The target is an SCP2 domain-containing protein from a Chloroflexota bacterium.

Target sequence, possibly a single domain of the protein: MAIPFPSEAWAKALKDVLNNDAEYAQIARNWEGDFVFAIEPDGSLARPVYMYLNLWHGQCLEAMELADPAEKKAAFTLAAPLSVMVRIVQGKLDAMQAMMTRQLKVSGSMVYMMKNVPTVLKFVKCTQKVESEFPVDSGQ

Starting minibinder sequence: MSREEILENILRNSDLPEEIKEDIRAFFKKHPEAFDELMEFVRRVSGGILTSPSLTAEILISFLYENVEKYPEFRKILLKFMKATGAVLQ

A model of the two together, with the target as the first chain:
């Protein structure tokens, strides 16, 4: 069944994908840092959506939607308009290119992020494995 | 202290690879006007206090990243930094 993106159900589906991906477990085995994904309105999204993922040593320990991003003082915040996020999840926009052009705005330790590029890229590949339903025309 | 002297003190007190430090030096030599932007960033992020080599490196890399749209040259520096450090995660 396709899972609405963005949503709490989507975040929990991603947690299951990550926790069942042996390659992610290996690549991310030393990763320590939780994420808040801040999805900004553009078009069909009326208000921001915040998804939280607690990533630790090759596992996702927690996945939820947040009403307020301040509920979790996450190590990283990744912010982009809905259209950018959808294109990344669809594999239509390279995540590294999106980060380097600030289409995807990253907050947190940039040195840690840039020292751990393979982990970040594998995480993005895992998002692309979720069977997702996207808002109409959101990837355009 | 001159801009060059202040920059050199900042770079000396950072644990960035020397190749990256040299790229940063070359950038500010070509764009000395950007130094005020760096100092304002340092003030805003750390209150003007650079207490350790790892914090200093964090501030420098964060400055490059946050200003990469204004200074596209920073993209090449950041990509070089990622290549120098990202491979150790294999």
């Amino acid at each position: 069944m396709a899972i609405p993106f963005p949503s709490e159900a989507w975040a929990k589906a991603l947690k299951d994908v990550l926790n069942n991906d042996a390659e992610y477990a290996q690549i991310a085995r030393n990763w320590e840092g939780d994420f808040v994904f801040a999805i900004e309105p553009d078009g069909s999204l009326a208000r921001p959506v915040y998804m939280y993922l607690n990533l630790w040593h090759g596992q996702c320990l927690e996945a939820m939607e947040l009403a307020d991003p301040a509920e979790k003082k996450a190590a990283f915040t990744l912010a982009a308009p809905l259209s950018v996020m959808v294109r990344i999840v669809q594999g239509k926009l390279d995540a590294m290119q999106a980060m380097m052009t600030r289409q995807l705005k990253v907050s947190g330790s940039m040195v840690y992020m840039m020292k751990n590029v393979p982990t970040v890229l594998k995480f993005v590949k895992c998002t692309q494995k979720v069977e997702s339903e996207f808002p109409v025309d959101s990837g355009q | 202290m001159s801009r060059e002297e202040i920059l050199e003190n900042i770079l000396r007190n950072s644990d960035l690879p020397e190749e990256i430090k040299e790229d940063i030096r070359a950038f500010f030599k070509k764009h000395p006007e950007a130094f005020d932007e760096l100092m304002e960033f340092v003030r805003r992020v750390s209150g003007g206090i650079l207490t350790s080599p790892s914090l200093t490196a964090e501030i420098l890399i964060s400055f490059l990243y946050e200003n990469v749209e204004k200074y596209p040259e920073f993209r090449k520096i950041l990509l070089k930094f990622m290549k120098a450090t990202g491979a150790v995660l294999q």

All structures and changes in binding described here were computed, not measured.

## Candidate 1: position 89

The substitution p.Leu89Gln changed a binder loop residue that had no lasting contact with the target. Predicted binding was improved, and this candidate became the parent sequence. Gln89 made no lasting contact either, although the binder's Phe81 now reached target Lys115. The contacts did not clearly explain the gain.

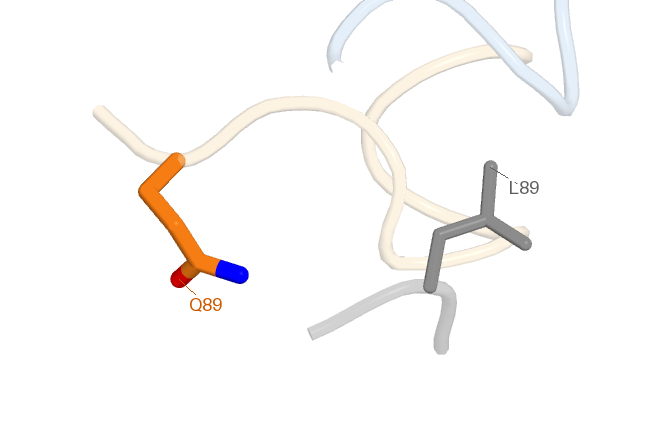
The site of p.Leu89Gln, with the old binder overlaid on the new pose, the old side chain gray and the new one orange; target residues, blue in close-ups, are too distant to appear. Dashes in these pictures mark polar contacts in a single prediction; a bond that most other predictions lack is treated as absent in the text.

## Candidate 2: positions 75 and 78

Binder helix 5 received p.Arg75Gln and p.Leu78Met together. Arg75 had only grazed target Met100 and Thr101, while Leu78 lay against Met100 and Met114. The pair was predicted to be helpful and was carried forward.

Gln75 settled against Met100, and Met78 kept the leucine's partners. The binder's Ile61 gained target Met114, while Phe81 lost Lys115. Flexible, uncharged side chains may have suited this methionine-rich surface, but neither substitution could be credited individually.

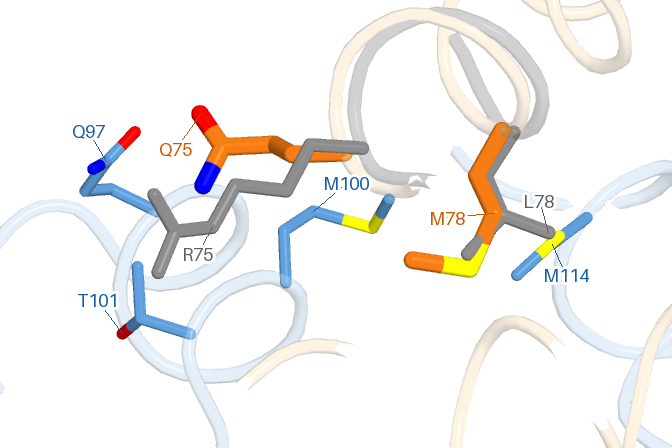
Substitutions p.Arg75Gln and p.Leu78Met with target Gln97, Met100, Thr101 and Met114.

## Candidate 3: position 87

In the binder loop after helix 5, p.Ala87Ser replaced an alanine that touched target Lys115 and Val117. Predicted binding was improved, so the serine joined the parent sequence.

Ser87 kept those contacts and added hydrogen bonds to the target backbone at Met114, Lys115, Asn116 and Val117. Its small hydroxyl group probably satisfied backbone groups exposed where a target helix ends.

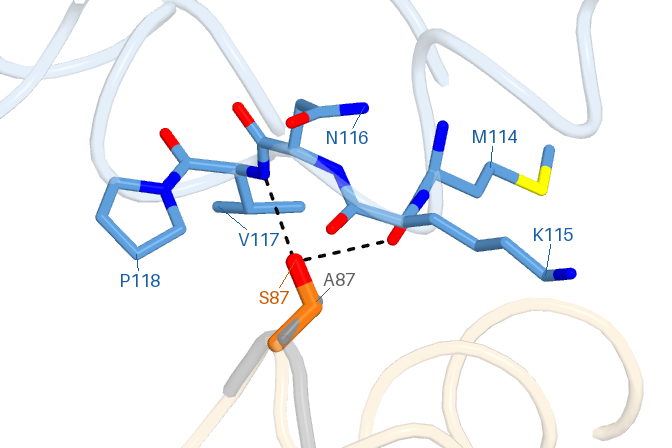
Substitution p.Ala87Ser beside the target stretch from Met114 to Pro118.

## Candidate 4: position 61

Ile61, in binder helix 4, rested on target Met110, Val111 and Met114. Replacing it through p.Ile61Met was predicted to be harmless but no help, and the parent sequence stayed.

Met61 kept Val111 and Met114 but not Met110, and the binder's Met82 lost target Met96. This site apparently tolerated a hydrophobic side chain of another shape.

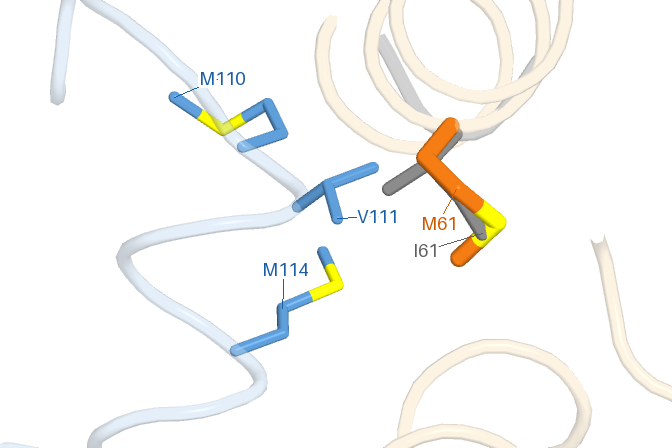
Substitution p.Ile61Met with target Met110, Val111 and Met114.

## Candidate 5: positions 65 and 81

This candidate combined p.Tyr65His in helix 4 with p.Phe81Tyr in helix 5. Tyr65 had hydrogen-bonded to the target backbone at Met99, Leu104 and Val106 and pressed against Arg102, Val106 and Met110. Phe81 had covered target Val111 and Met114. Predicted binding was greatly reduced, and both substitutions were dropped.

His65 touched Met100, Arg102 and Met110, but its backbone bonding was confined to Met99. Tyr81 held only Met114, and the binder's Glu58 lost its bond to the Met110 backbone. Either substitution could have been responsible.

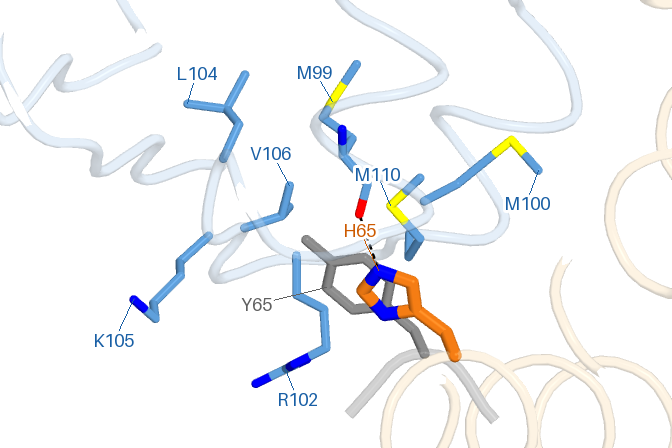
The p.Tyr65His site in the double substitution, with target Met99, Arg102, Leu104, Val106 and neighbors.

## Candidate 6: position 65

Here p.Tyr65His alone replaced the tyrosine bonded to target Met99, Leu104 and Val106. It was predicted to be very harmful and was not kept.

His65 still bonded to Met99 but lost Leu104 and Val106, and the salt bridge between binder Glu69 and target Arg102 disappeared. Histidine was probably too short to reach where the tyrosine hydroxyl had. It could therefore account for the previous candidate's loss, leaving the effect of Tyr81 unknown.

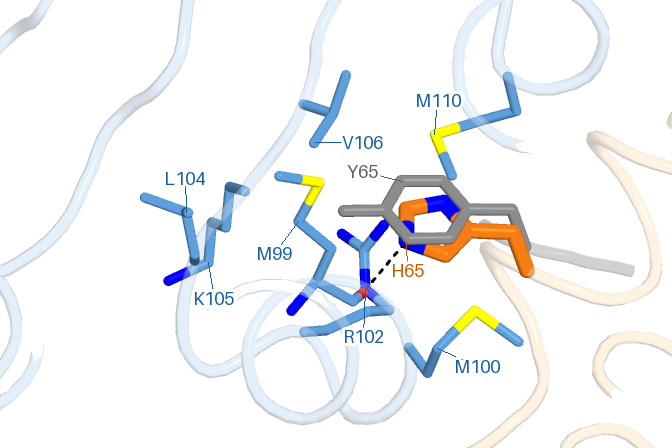
Substitution p.Tyr65His with target Met99, Arg102, Leu104, Val106 and neighbors.

## Candidate 7: position 87

The substitution p.Ser87Leu replaced the loop serine bonded to the target backbone from Met114 to Val117. Predicted binding was sharply reduced, so serine remained.

Leu87 touched only Lys115. Its side chain could not form hydrogen bonds and was probably too bulky for a spot that had accommodated alanine and serine.

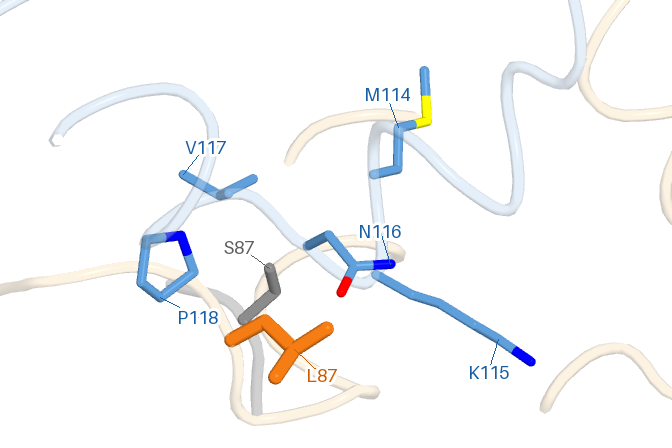
Substitution p.Ser87Leu beside target Met114 through Pro118.

## Candidate 8: position 81

With p.Phe81Asp, an acidic residue replaced the helix 5 ring lying on target Val111 and Met114. The change was predicted to be severely harmful and was discarded.

The complex could not be modelled reliably, so the new contacts were unknown. Losing the ring and placing a charge against nonpolar side chains were both plausible costs.

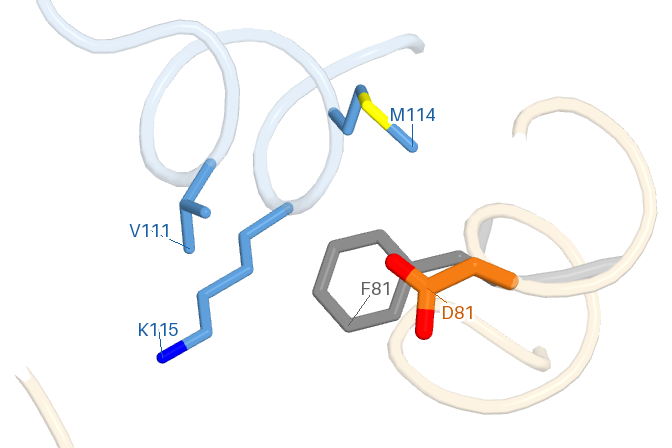
Substitution p.Phe81Asp with target Val111, Met114 and Lys115.

## Candidate 9: position 58

Glu58, in binder helix 4, hydrogen-bonded to target Ser109 and the Met110 backbone, and also touched Val111. After p.Glu58Phe, predicted binding was much reduced, and the parent sequence was retained.

No trustworthy arrangement of the two proteins emerged. The glutamate's carboxylate probably suited the hydroxyl and backbone amide at the start of this target helix, which a phenyl ring could not satisfy.

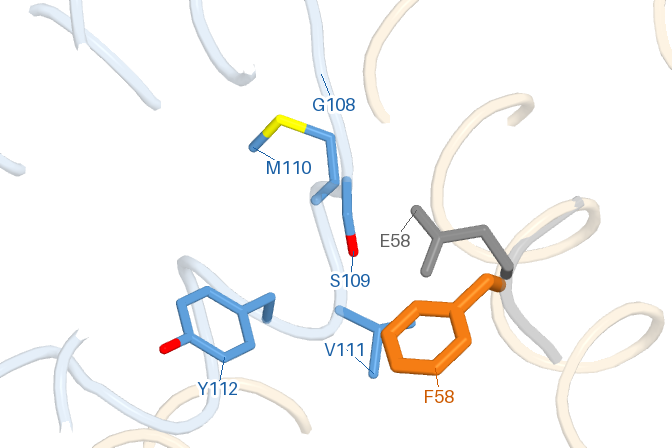
The p.Glu58Phe variant overlaid on the parent sequence's pose, with target Gly108 through Tyr112.

## Candidate 10: position 3

The substitution p.Arg3Lys altered a helix 1 residue with no persistent target contact. Predicted binding was essentially unchanged, and it was not adopted. Lys3 also stayed clear of the target, so exchanging one positive side chain for another presumably mattered little.

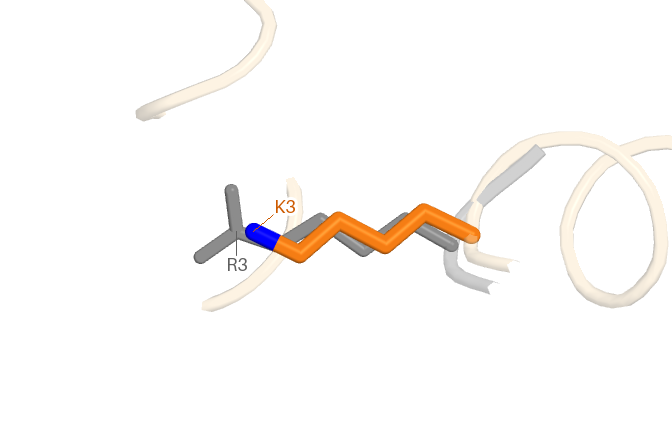
Substitution p.Arg3Lys, with no target residue near enough to show.

## Candidate 11: position 85

In helix 5, p.Thr85Ile replaced a threonine resting against target Lys115. It was predicted to be harmless, without benefit, and threonine stayed.

Ile85 also rested on Lys115, suggesting that this contact needed no hydroxyl. Binder Ile61 lost target Met110 and binder Phe81 lost target Val111, evidently at little overall cost.

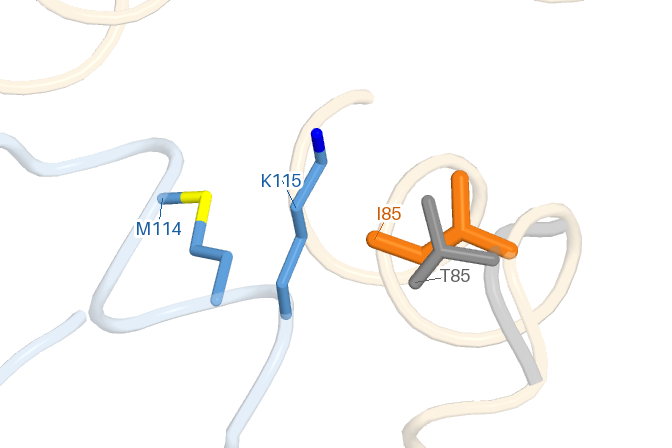
Substitution p.Thr85Ile with target Met114 and Lys115.

## Candidate 12: position 82

Met82, in binder helix 5, nestled among target Met96, Met100, Met114 and Val117. The substitution p.Met82Leu was predicted to be strongly harmful and was set aside.

Leu82 reached only Met114. The binder's Ile61 and Met78 both lost that target residue, although Thr85 gained a bond to its backbone. Shorter, branched leucine probably could not follow methionine's path into this patch, and so unsettled the neighboring packing.

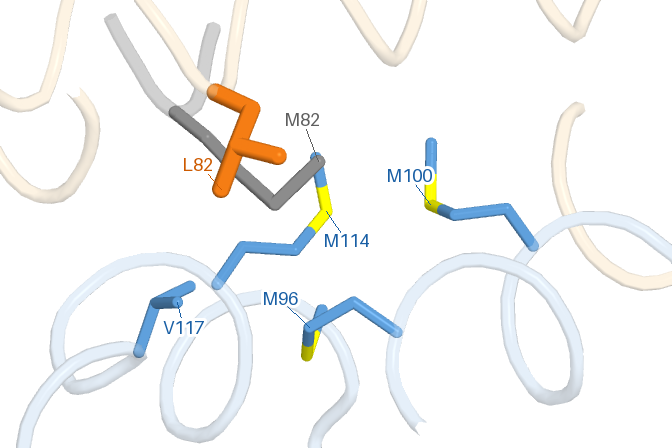
Substitution p.Met82Leu with target Met96, Met100, Met114 and Val117.

## Candidate 13: positions 61 and 65

This candidate paired p.Ile61Met with p.Tyr65His. Ile61 had touched target Met110, Val111 and Met114, while Tyr65 had bonded to the backbone at Met99, Leu104 and Val106. Predicted binding was heavily reduced, and neither was kept.

Met61 again lost Met110. His65 bonded to Met99, Val106 and Arg102, though not Leu104, and binder Glu66 formed a salt bridge with target Arg102. These additions did not compensate. Given the single substitutions, histidine was the likely cause.

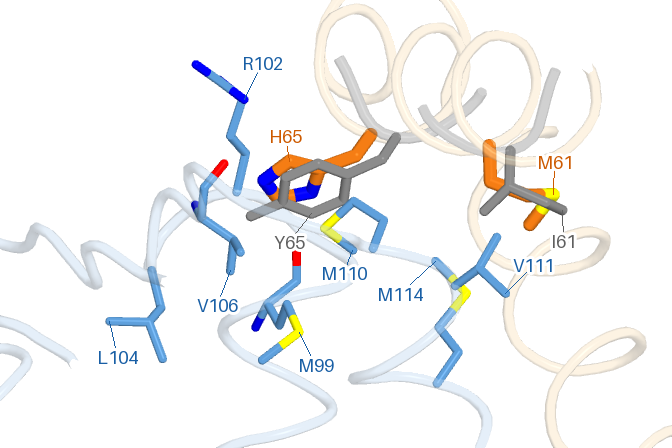
Substitutions p.Ile61Met and p.Tyr65His with target Met99, Arg102, Val106, Met110, Met114 and neighbors.

## Candidate 14: position 65

The substitution p.Tyr65Phe kept the ring but removed the hydroxyl that had reached the target backbone at Met99, Leu104 and Val106. It was predicted to be highly harmful, so tyrosine stayed.

The placement of the binder was too uncertain to assign contacts. Because only the hydroxyl differed, its hydrogen bonds were probably central to holding the interface.

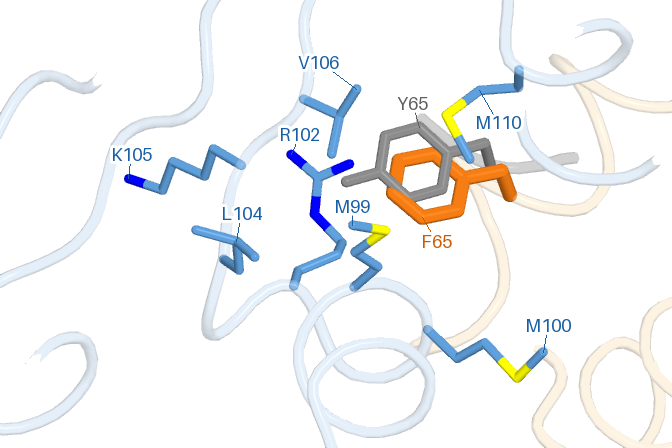
Substitution p.Tyr65Phe with target Met99, Leu104, Val106 and neighbors.

## Candidate 15: position 65

With p.Tyr65Trp, a larger ring system replaced the tyrosine bonded to target Met99, Leu104 and Val106. Predicted binding was reduced by a wide margin, and the candidate was dropped.

Trp65 spread over Met99, Met100, Arg102, Met110 and Met114 and made a backbone hydrogen bond with Arg102, but lost the tyrosine's bonds. Binder Glu58 also lost target Ser109 and Met110. Broader packing apparently could not replace a well-placed hydroxyl.

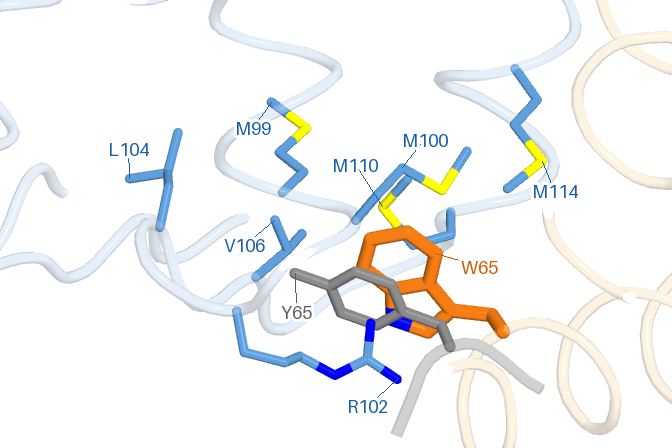
Substitution p.Tyr65Trp with target Met99, Met100, Arg102, Met110, Met114 and neighbors.

## Candidate 16: position 66

In helix 4, p.Glu66Asp shortened an acidic side chain that only brushed target Arg102. Predicted binding was about the same, and the parent sequence stood.

Asp66 formed a salt bridge with Arg102. It may have added little because binder Glu69 already paired with that arginine, and because water weakens exposed charge pairs.

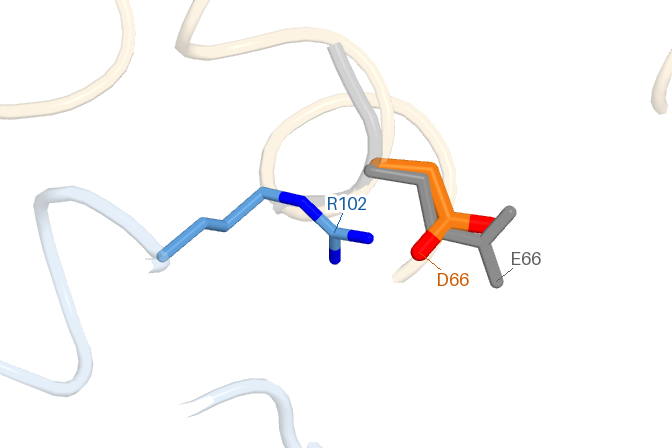
Substitution p.Glu66Asp with target Arg102.

## Candidate 17: position 65

The substitution p.Tyr65Lys put a flexible, positive side chain in place of the ring bonded to target Met99, Leu104 and Val106. It was predicted to be very harmful and was not retained.

Lys65 touched only Met110, and binder Ser87 lost its bond to target Val117. Like the other replacements, lysine probably could not reproduce tyrosine's combination of a rigid ring and a hydroxyl at its tip.

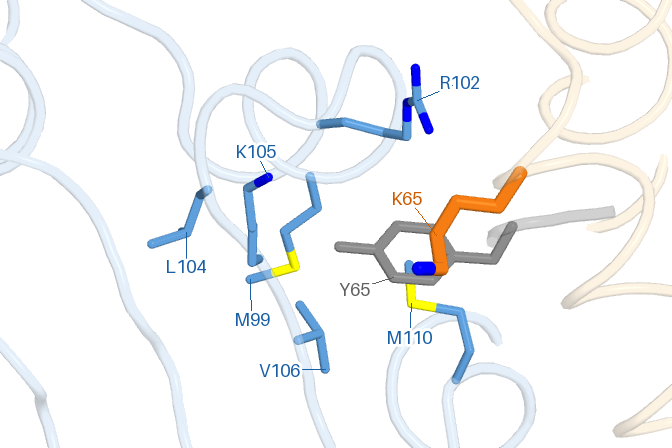
Substitution p.Tyr65Lys with target Met99, Arg102, Leu104, Val106, Met110 and Lys105.

## The final design and the target's preferences

Candidate 3 was the best overall, carrying p.Arg75Gln, p.Leu78Met, p.Ala87Ser and p.Leu89Gln. Its predicted binding was greatly improved over the start, and its interface was modelled with confidence.

Final sequence: MSREEILENILRNSDLPEEIKEDIRAFFKKHPEAFDELMEFVRRVSGGILTSPSLTAEILISFLYENVEKYPEFQKIMLKFMKATGSVQQ

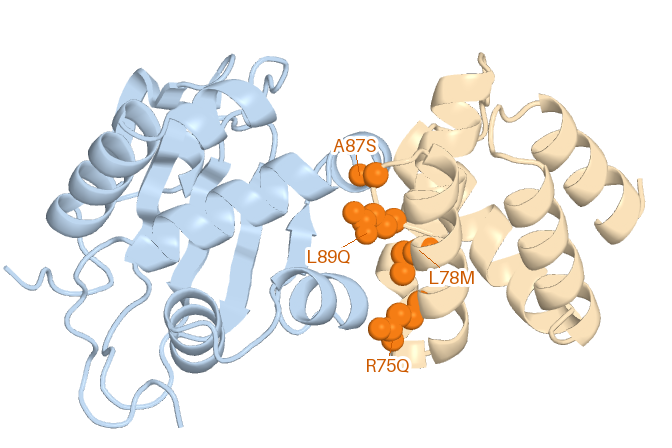
The final complex, with the target pale blue, the binder pale orange and side chains differing from the start as orange spheres.

The predictions favored a binder that paired hydrophobic packing with precise hydrogen bonds to the target backbone. Binder position 65 needed tyrosine, reaching target Met99, Leu104 and Val106. Position 58 favored glutamate beside target Ser109 and Met110, and position 87 favored a small hydroxyl-bearing serine beside target Met114 through Val117.

Between these polar sites, the target's methionine-rich surface favored long, flexible Met82 and nonpolar Phe81 on the binder, with isoleucine or methionine at 61. Gln75 and Met78 were favored as a pair, and Gln89 for unclear reasons. Positions 3, 66 and 85 tolerated the substitutions tried.

The predictions argued against replacing Tyr65, even with another aromatic residue, and against leucine at 82 or 87, aspartate at 81 and phenylalanine at 58. An extra salt bridge to target Arg102 offered no predicted advantage.